# Design review: a minibinder against an HTH arsR-type domain-containing protein

The target is an HTH arsR-type domain-containing protein from Lactobacillaceae.

Target sequence: MIMKTEMIDELEQIFKLLGNRTRLKIITLLREHTYNVKELVAALEMEQSAVSHQLKLLREAQLVQTTKRGRTVYYYLADSHILILLDNALIHMDHVRRHEECHD

Starting binder sequence: SPSLSAASIYSPLEDPFEDFVDAFFEVLREEGEDVEARERPLRRYFRRQFERIVARVVAYLRRSERSDA

The two are predicted to dock like this:
């Protein structure tokens, strides 16, 4: 069952990528704006090669995408149901703050 | 064994998903959020979403198996 194994492996890879503080911080920044590498380097206070490596991993997993504006490559979040899960967790957290309990 | 079950999909994904959830809370703590008050309901939310993801994968793979016959 090659297709079954590949799908499970891809999901496992995505969760492993999201289980990293640096990669989650990159995703959090990209939720608000598109960024080029230099802007991410400044925001994360990391070496450019390290940031570029993290972006490569995220792009290969299709969690981030790129667009070119002039000579500069900008990164933005892909339209991914996993990333929507993160957004909804943050929204759910705000509801808990304002209510006794949030029920679904 | 070629049989698809929720357990066979759940088992390899559970630890990576828990690591993701733990990292999410670490980022929230670093940003100064009050994680303690929200952790229990958010973990319950994440658990529900994980089980929905597993159910969708099971349904998709079972549909693909019928097509491959």
């Amino acid at each position: 069952m090659i297709m079954k194994t590949e799908m499970i492996d891809e999901l496992e890879q995505i969760f492993k990528l999201l289980g990293n503080r640096t990669r989650l911080k990159i995703i959090t920044l990209l939720r608000e704006h598109t960024y080029n590498v230099k802007e991410l380097v400044a925001a994360l206070e990391m070496e450019q090669s390290a940031v570029s490596h993290q972006l490569k991993l995220l792009r290969e997993a299709q969690l981030v995408q790129t667009t070119k504006r002039g000579r500069t490559v900008y990164y933005y979040l892909a339209d991914s149901h996993i990333l929507i899960l993160l957004d909804n967790a943050l929204i759910h957290m705000d509801h808990v703050r304002r209510h006794e309990e949030c029920h679904d | 064994s070629p049989s698809l079950s929720a357990a066979s999909i759940y088992s390899p994904l559970e630890d990576p998903f828990e690591d993701f959830v733990d990292a999410f809370f670490e980022v929230l703590r670093e940003e100064g959020e009050d994680v303690e008050a929200r952790e229990r309901p958010l973990r319950r939310y994440f658990r529900r979403q994980f089980e929905r993801i597993v159910a969708r994968v099971v349904a998709y793979l079972r549909r693909s198996e019928r097509s491959d016959a």

All structures and binding changes described here come from a model's prediction of each variant's interface, not from measurement.

## Round 1: E30Y

E30Y ranks far worse than the starting design, which remains the incumbent. Glu30, in the binder's first helix, lies against target Arg21 and forms salt bridges with both Arg21 and Lys25. With tyrosine there, the binder cannot be placed reliably. The likely cause is that a neutral ring cannot replace the negative charge facing this basic pair.

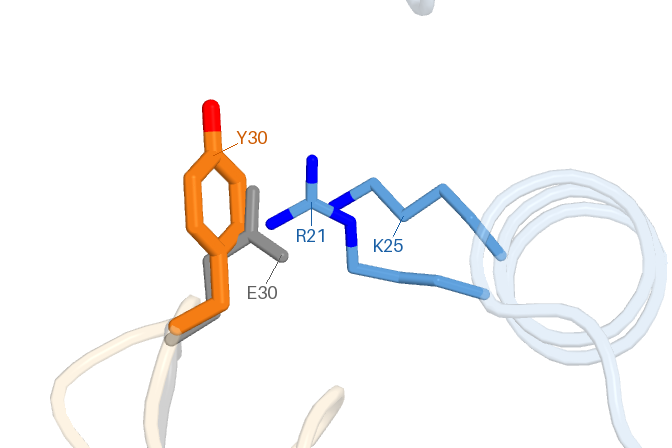
E30Y beside target Arg21 and Lys25, with the old side chain in gray, the new one in orange and target residues in blue. In every panel, a dashed line is a polar contact in that particular model; the description keeps to bonds found in a majority of the models.

## Round 2: E36D

Predicted binding is essentially unchanged by E36D, and the substitution is not kept. Neither acid makes lasting contact with the target from this position in the second helix, which may be why the shortening matters little. Elsewhere, binder Glu26 loses its packing against target Arg21 at no evident cost.

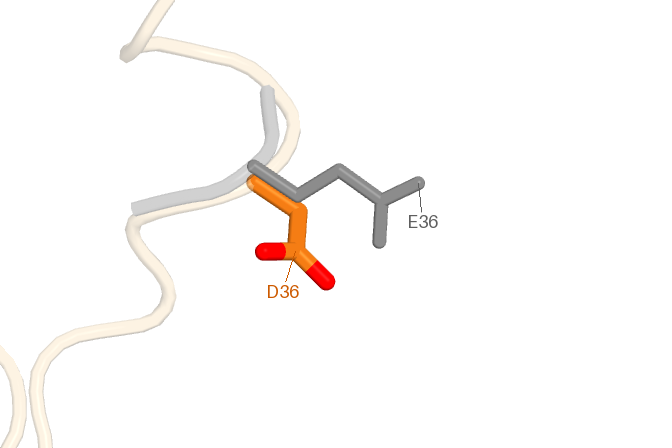
E36D, with no target residue near enough to be drawn.

## Round 3: L13A and I53L

Together, L13A and I53L are predicted to be severely damaging, so the incumbent stands. Leu13, in the first helix, nestles among target Ile8, Leu11 and Glu12, while Ile53, in the second, only grazes target Phe15, Ile82 and Leu85. The variant has no dependable binding geometry. Losing the leucine's hydrophobic bulk is a plausible cause, but the two effects cannot be separated.

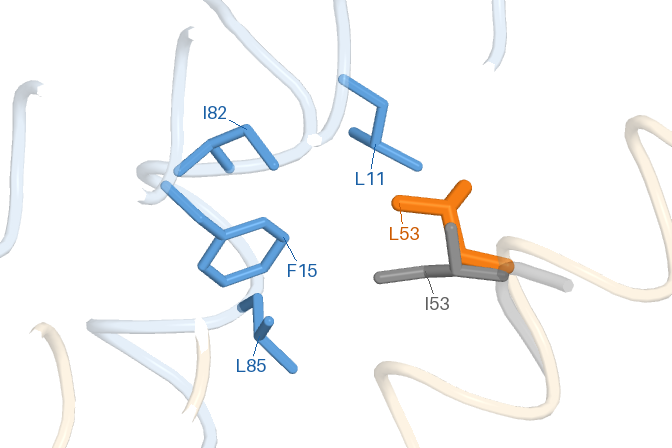
I53L with target Leu11, Phe15, Ile82 and Leu85.

## Round 4: P2R

P2R ranks about level with the incumbent and is not adopted. Pro2, in the binder's opening loop, has a backbone hydrogen bond to target Lys4, whereas arginine finds no regular partner. Binder Glu65 gains a salt bridge to that lysine and binder Tyr45 meets target His92, which may offset the loss.

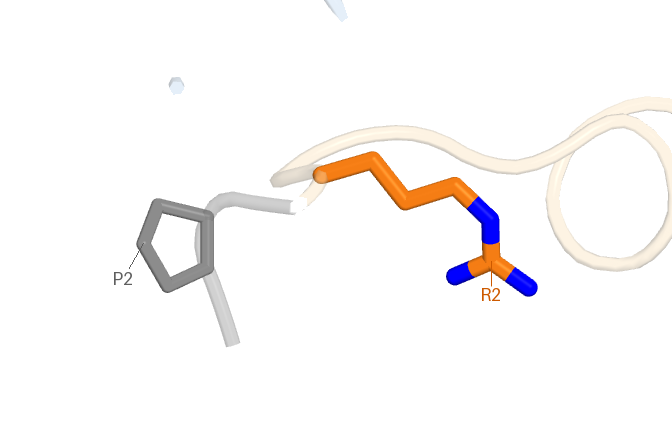
P2R, with the old binder overlaid on the new pose and no target residue close enough to show.

## Round 5: F17L

F17L is expected to reduce affinity, and Phe17 stays. Both side chains reach target Phe15 from the first helix, but the surrounding contacts shift. Binder Leu13 loses target Ile8, and binder Phe20 and Phe46 lose target Leu85. Meanwhile binder Phe20, Ala23 and Tyr45 gain target Phe15, Asn20 and His92, respectively. The aromatic ring may support the neighboring packing better than the smaller leucine does.

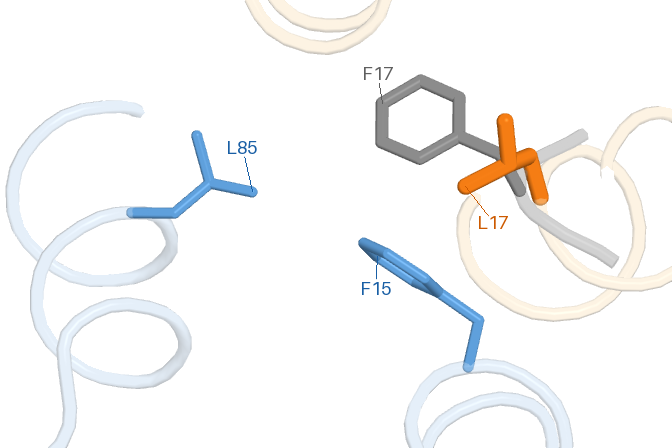
F17L with target Phe15 and Leu85.

## Round 6: L13Y and F24Y

Predicted binding is sharply reduced by L13Y with F24Y, and both are dropped. In the incumbent, binder Leu13 contacts target Ile8, Leu11 and Glu12, and binder Phe24 rests on target Leu86, Ala89 and Leu90. The variant's position on the target is uncertain. A larger ring at 13 could crowd its site, or a hydroxyl at 24 could be buried without a partner, but neither substitution is tested alone.

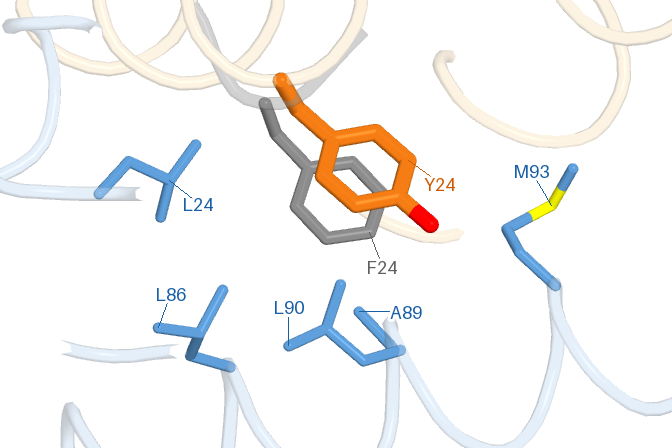
F24Y among target Leu24, Leu86, Ala89, Leu90 and Met93.

## Round 7: A23T

A23T ranks better and becomes the incumbent. Ala23, in the first helix, touches only target Gly19. Threonine keeps that contact and extends to target Asn20, Arg21 and Leu24. Glycine has no side chain and often leaves a shallow hollow, so the gain probably comes from a modestly larger, branched residue filling space that alanine leaves open.

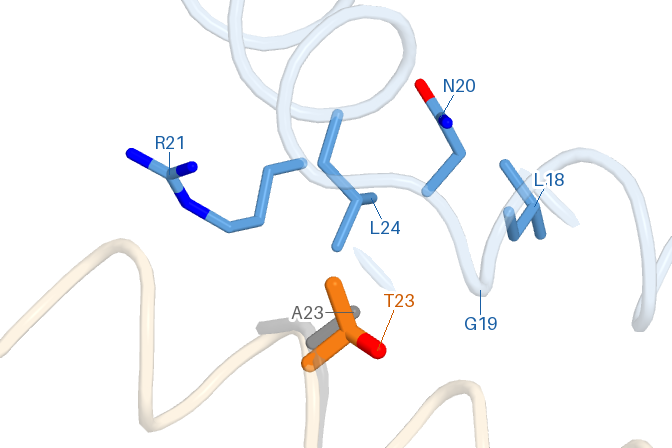
A23T with target Leu18, Gly19, Asn20, Arg21 and Leu24.

## Round 8: F24L and L28I

The combination of F24L and L28I ranks far below the new incumbent and is discarded. Along the first helix, Phe24 covers target Leu86 and Leu90, and Leu28 meets target Met93. No trustworthy arrangement emerges for the variant. Both replacements are hydrophobic, which suggests that size or shape matters at one or both positions.

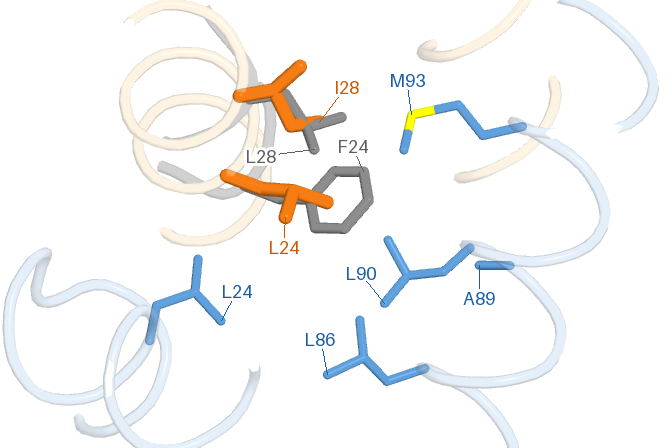
F24L and L28I with target Leu24, Leu86, Ala89, Leu90 and Met93.

## Round 9: E30Q

E30Q is expected to reduce affinity greatly, so Glu30 is retained. The salt bridges to target Arg21 and Lys25 give way to glancing contact. Binder Thr23 gains a hydrogen bond to the backbone of target Gly19, and binder Glu26 a salt bridge to Arg21, without making up the difference. Because glutamine is close to glutamate in shape, this result and E30Y together point to charge as the important property.

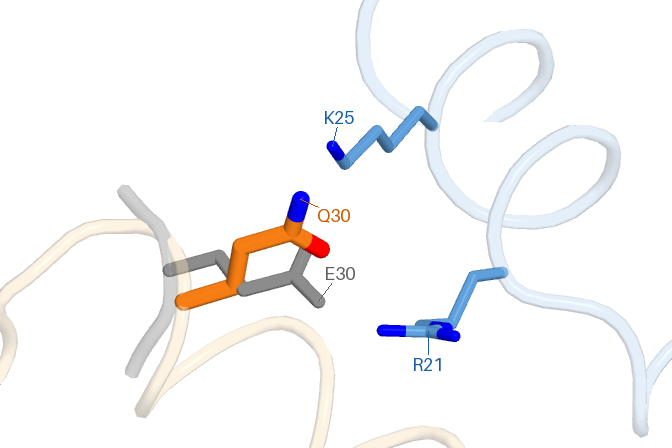
E30Q facing target Arg21 and Lys25.

## Round 10: L42V

L42V is predicted to be tolerated, with no clear gain, and the incumbent holds. Leu42, in the second helix, contacts target Ala89, His92 and Met93, while the shorter valine reaches only Met93. Its neighbors may compensate: binder Pro41 picks up target Val96, and binder Tyr45 picks up His92, although it loses a hydrogen bond to the backbone of target Leu85.

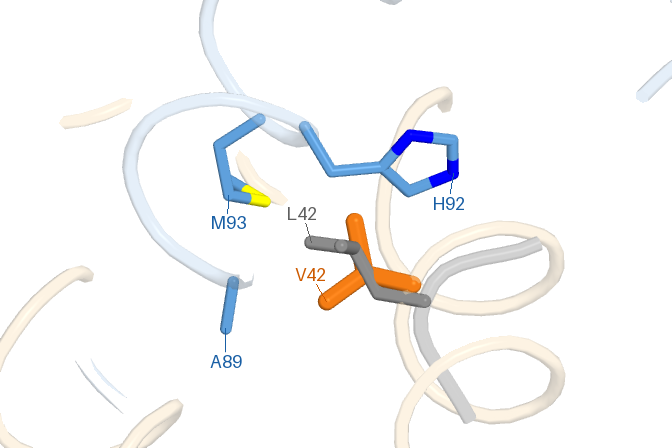
L42V with target Ala89, His92 and Met93.

## Round 11: F17K

With F17K, predicted binding is drastically reduced, and the substitution is rejected. Binder Phe17 sits against target Phe15, but the lysine variant cannot be positioned with any certainty. Burying a charge beside that ring is probably costly. The milder loss with leucine fits a site that needs a hydrophobic residue and prefers an aromatic one.

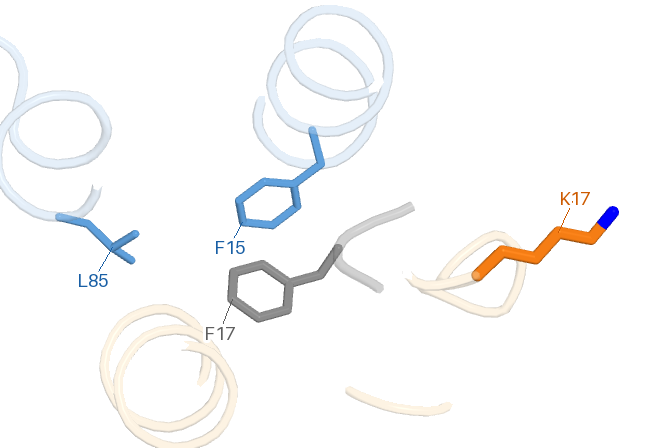
F17K with target Phe15 and Leu85, the variant overlaid on the earlier design's pose.

## Round 12: I9V and R56H

I9V and R56H together are expected to enhance affinity, and both join A23T in the incumbent. Ile9, in the first helix, leans on target Ile8, which the smaller valine only brushes. Neither arginine nor histidine at position 56, in the second helix, consistently engages the target. These contacts do not explain the improvement, and neither substitution can be credited alone.

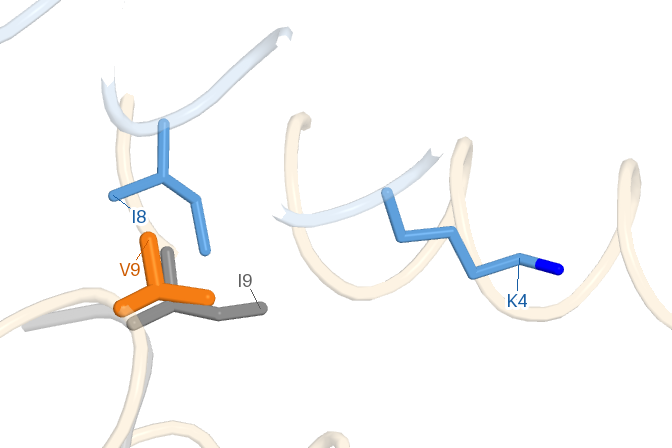
I9V near target Lys4 and Ile8.

## Round 13: L42F

L42F is predicted to be highly damaging and is not carried forward. Binder Leu42 lies against target His92 and Met93 in the incumbent, whereas the phenylalanine variant has no well-defined placement. Since valine is tolerated here, the likeliest reading is a size limit: the site accepts a smaller aliphatic group but lacks room for the ring.

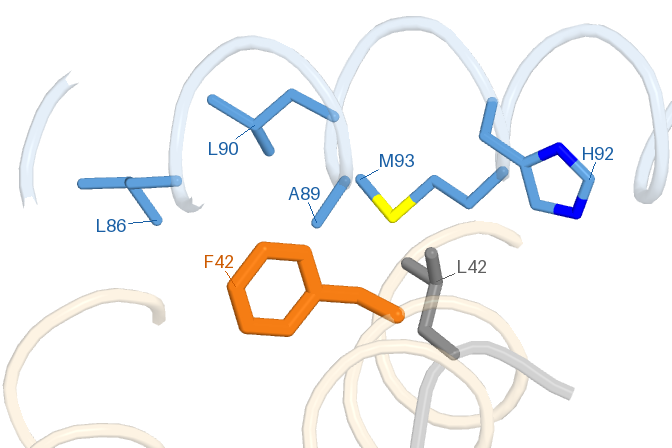
L42F with target Leu86, Ala89, Leu90, His92 and Met93.

## Round 14: V35I

V35I leaves predicted binding about the same, and the incumbent is kept. In the loop between the binder's helices, Val35 just skims target Met93, and the longer isoleucine makes fuller contact. Binder Asp68 also gains a salt bridge with target Lys4. Added contacts do not necessarily improve the ranking.

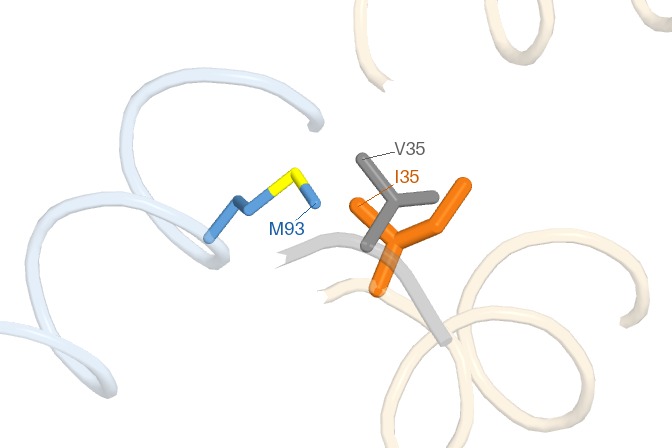
V35I beside target Met93.

## Round 15: F20M

Predicted binding is improved by F20M, which enters the incumbent. Phe20, in the first helix, contacts target Leu18, Leu24, Leu85 and Leu86. Methionine keeps Leu18 and Leu86, gives up the others and adds target Phe15, while binder Phe46 now reaches Leu86 too. A flexible hydrophobic chain may fit this surface better than a rigid ring and let its neighbor settle in.

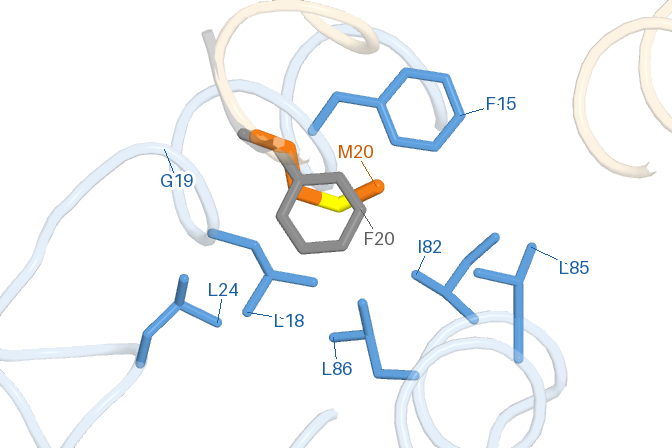
F20M among target Phe15, Leu18, Gly19, Leu24, Ile82, Leu85 and Leu86.

## Round 16: E33L and F50W

Pairing E33L with F50W ranks much worse, and neither is kept. Glu33, in the connecting loop, forms a salt bridge with target Arg97, and Phe50, in the second helix, lightly touches target Phe15. The variant's binding mode is unresolved. Leucine cannot make the salt bridge and tryptophan may be too bulky, so either or both could be responsible.

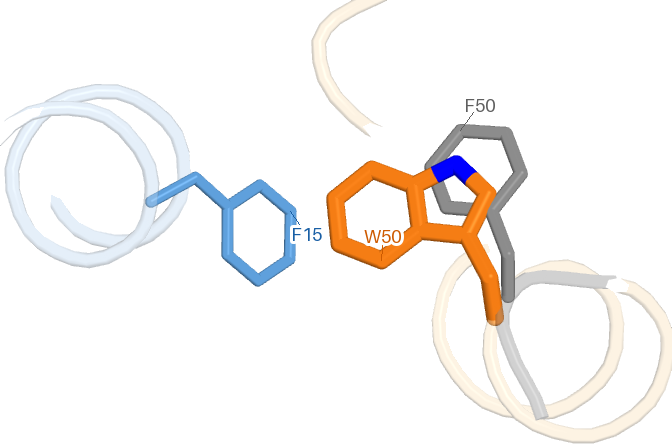
F50W with target Phe15, the variant overlaid on the earlier design's pose.

## Round 17: S8E and E14K

S8E and E14K are predicted to be tolerated as a pair, without displacing the incumbent. Both lie in the first helix. Serine and glutamate at position 8 make only marginal contact with target Ile8, and neither residue at 14 has a persistent target partner. These charge changes are probably too peripheral to matter much.

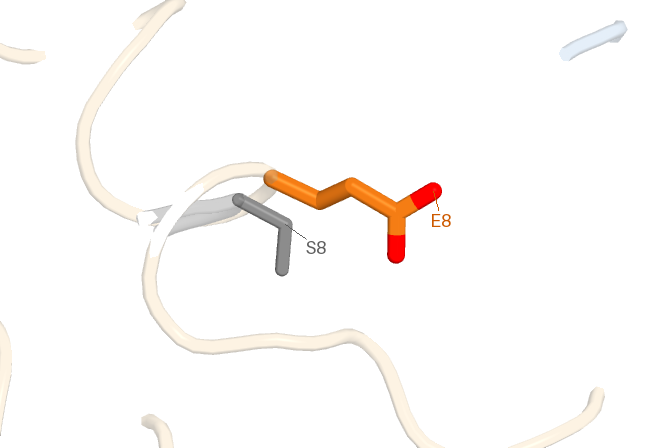
S8E, with no target residue within drawing distance.

## Round 18: A37T

A37T ranks roughly even with the incumbent and is left out. Ala37, in the second helix, has a faint contact with target Glu100, and threonine has no stable one. The position appears to contribute little with either side chain.

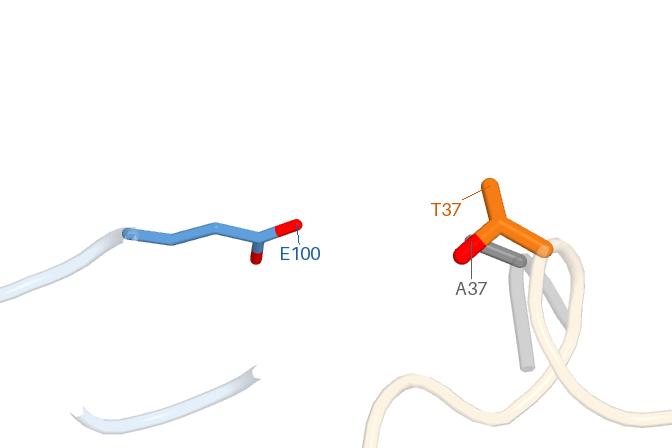
A37T with target Glu100.

## The final design: I9V, F20M, A23T and R56H

The best design overall carries these four substitutions. It ranks far better than the starting binder, and its interface is predicted with confidence.

Final binder sequence: SPSLSAASVYSPLEDPFEDMVDTFFEVLREEGEDVEARERPLRRYFRRQFERIVAHVVAYLRRSERSDA

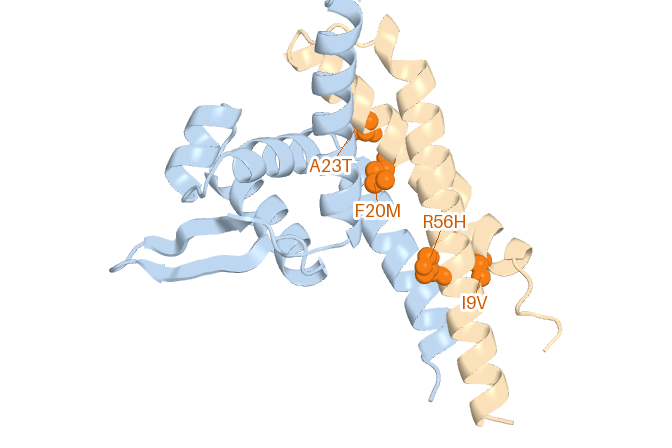
The final complex, with the target in pale blue, the binder in pale orange and the substituted side chains as orange spheres.

## What this target wants from a binder

The predictions favor a closely fitted hydrophobic face. On the binder's first helix, Leu13, Phe17 and Met20 gather around target Phe15, while Phe24 and Leu28 cover target Leu86, Ala89, Leu90 and Met93. From the second helix, Leu42, Tyr45 and Phe46 meet the target between Leu85 and Met93. Single substitutions support an aromatic ring at 17, flexible methionine at 20, threonine over alanine at 23, and leucine or valine at 42.

They also favor a negative charge at binder position 30, opposite target Arg21 and Lys25. Binder Glu26 and Glu33 add salt bridges to target Arg21 and Arg97, respectively, though their individual worth is untested.

The clearest changes to avoid are neutralizing position 30, placing lysine at 17 and enlarging 42 to phenylalanine. Binder Leu13, Phe24, Leu28, Glu33, Phe50 and Ile53 deserve caution, although their large predicted losses come only from paired substitutions. The changes tried at peripheral positions 2, 8, 14, 35, 36 and 37 make little difference to predicted binding.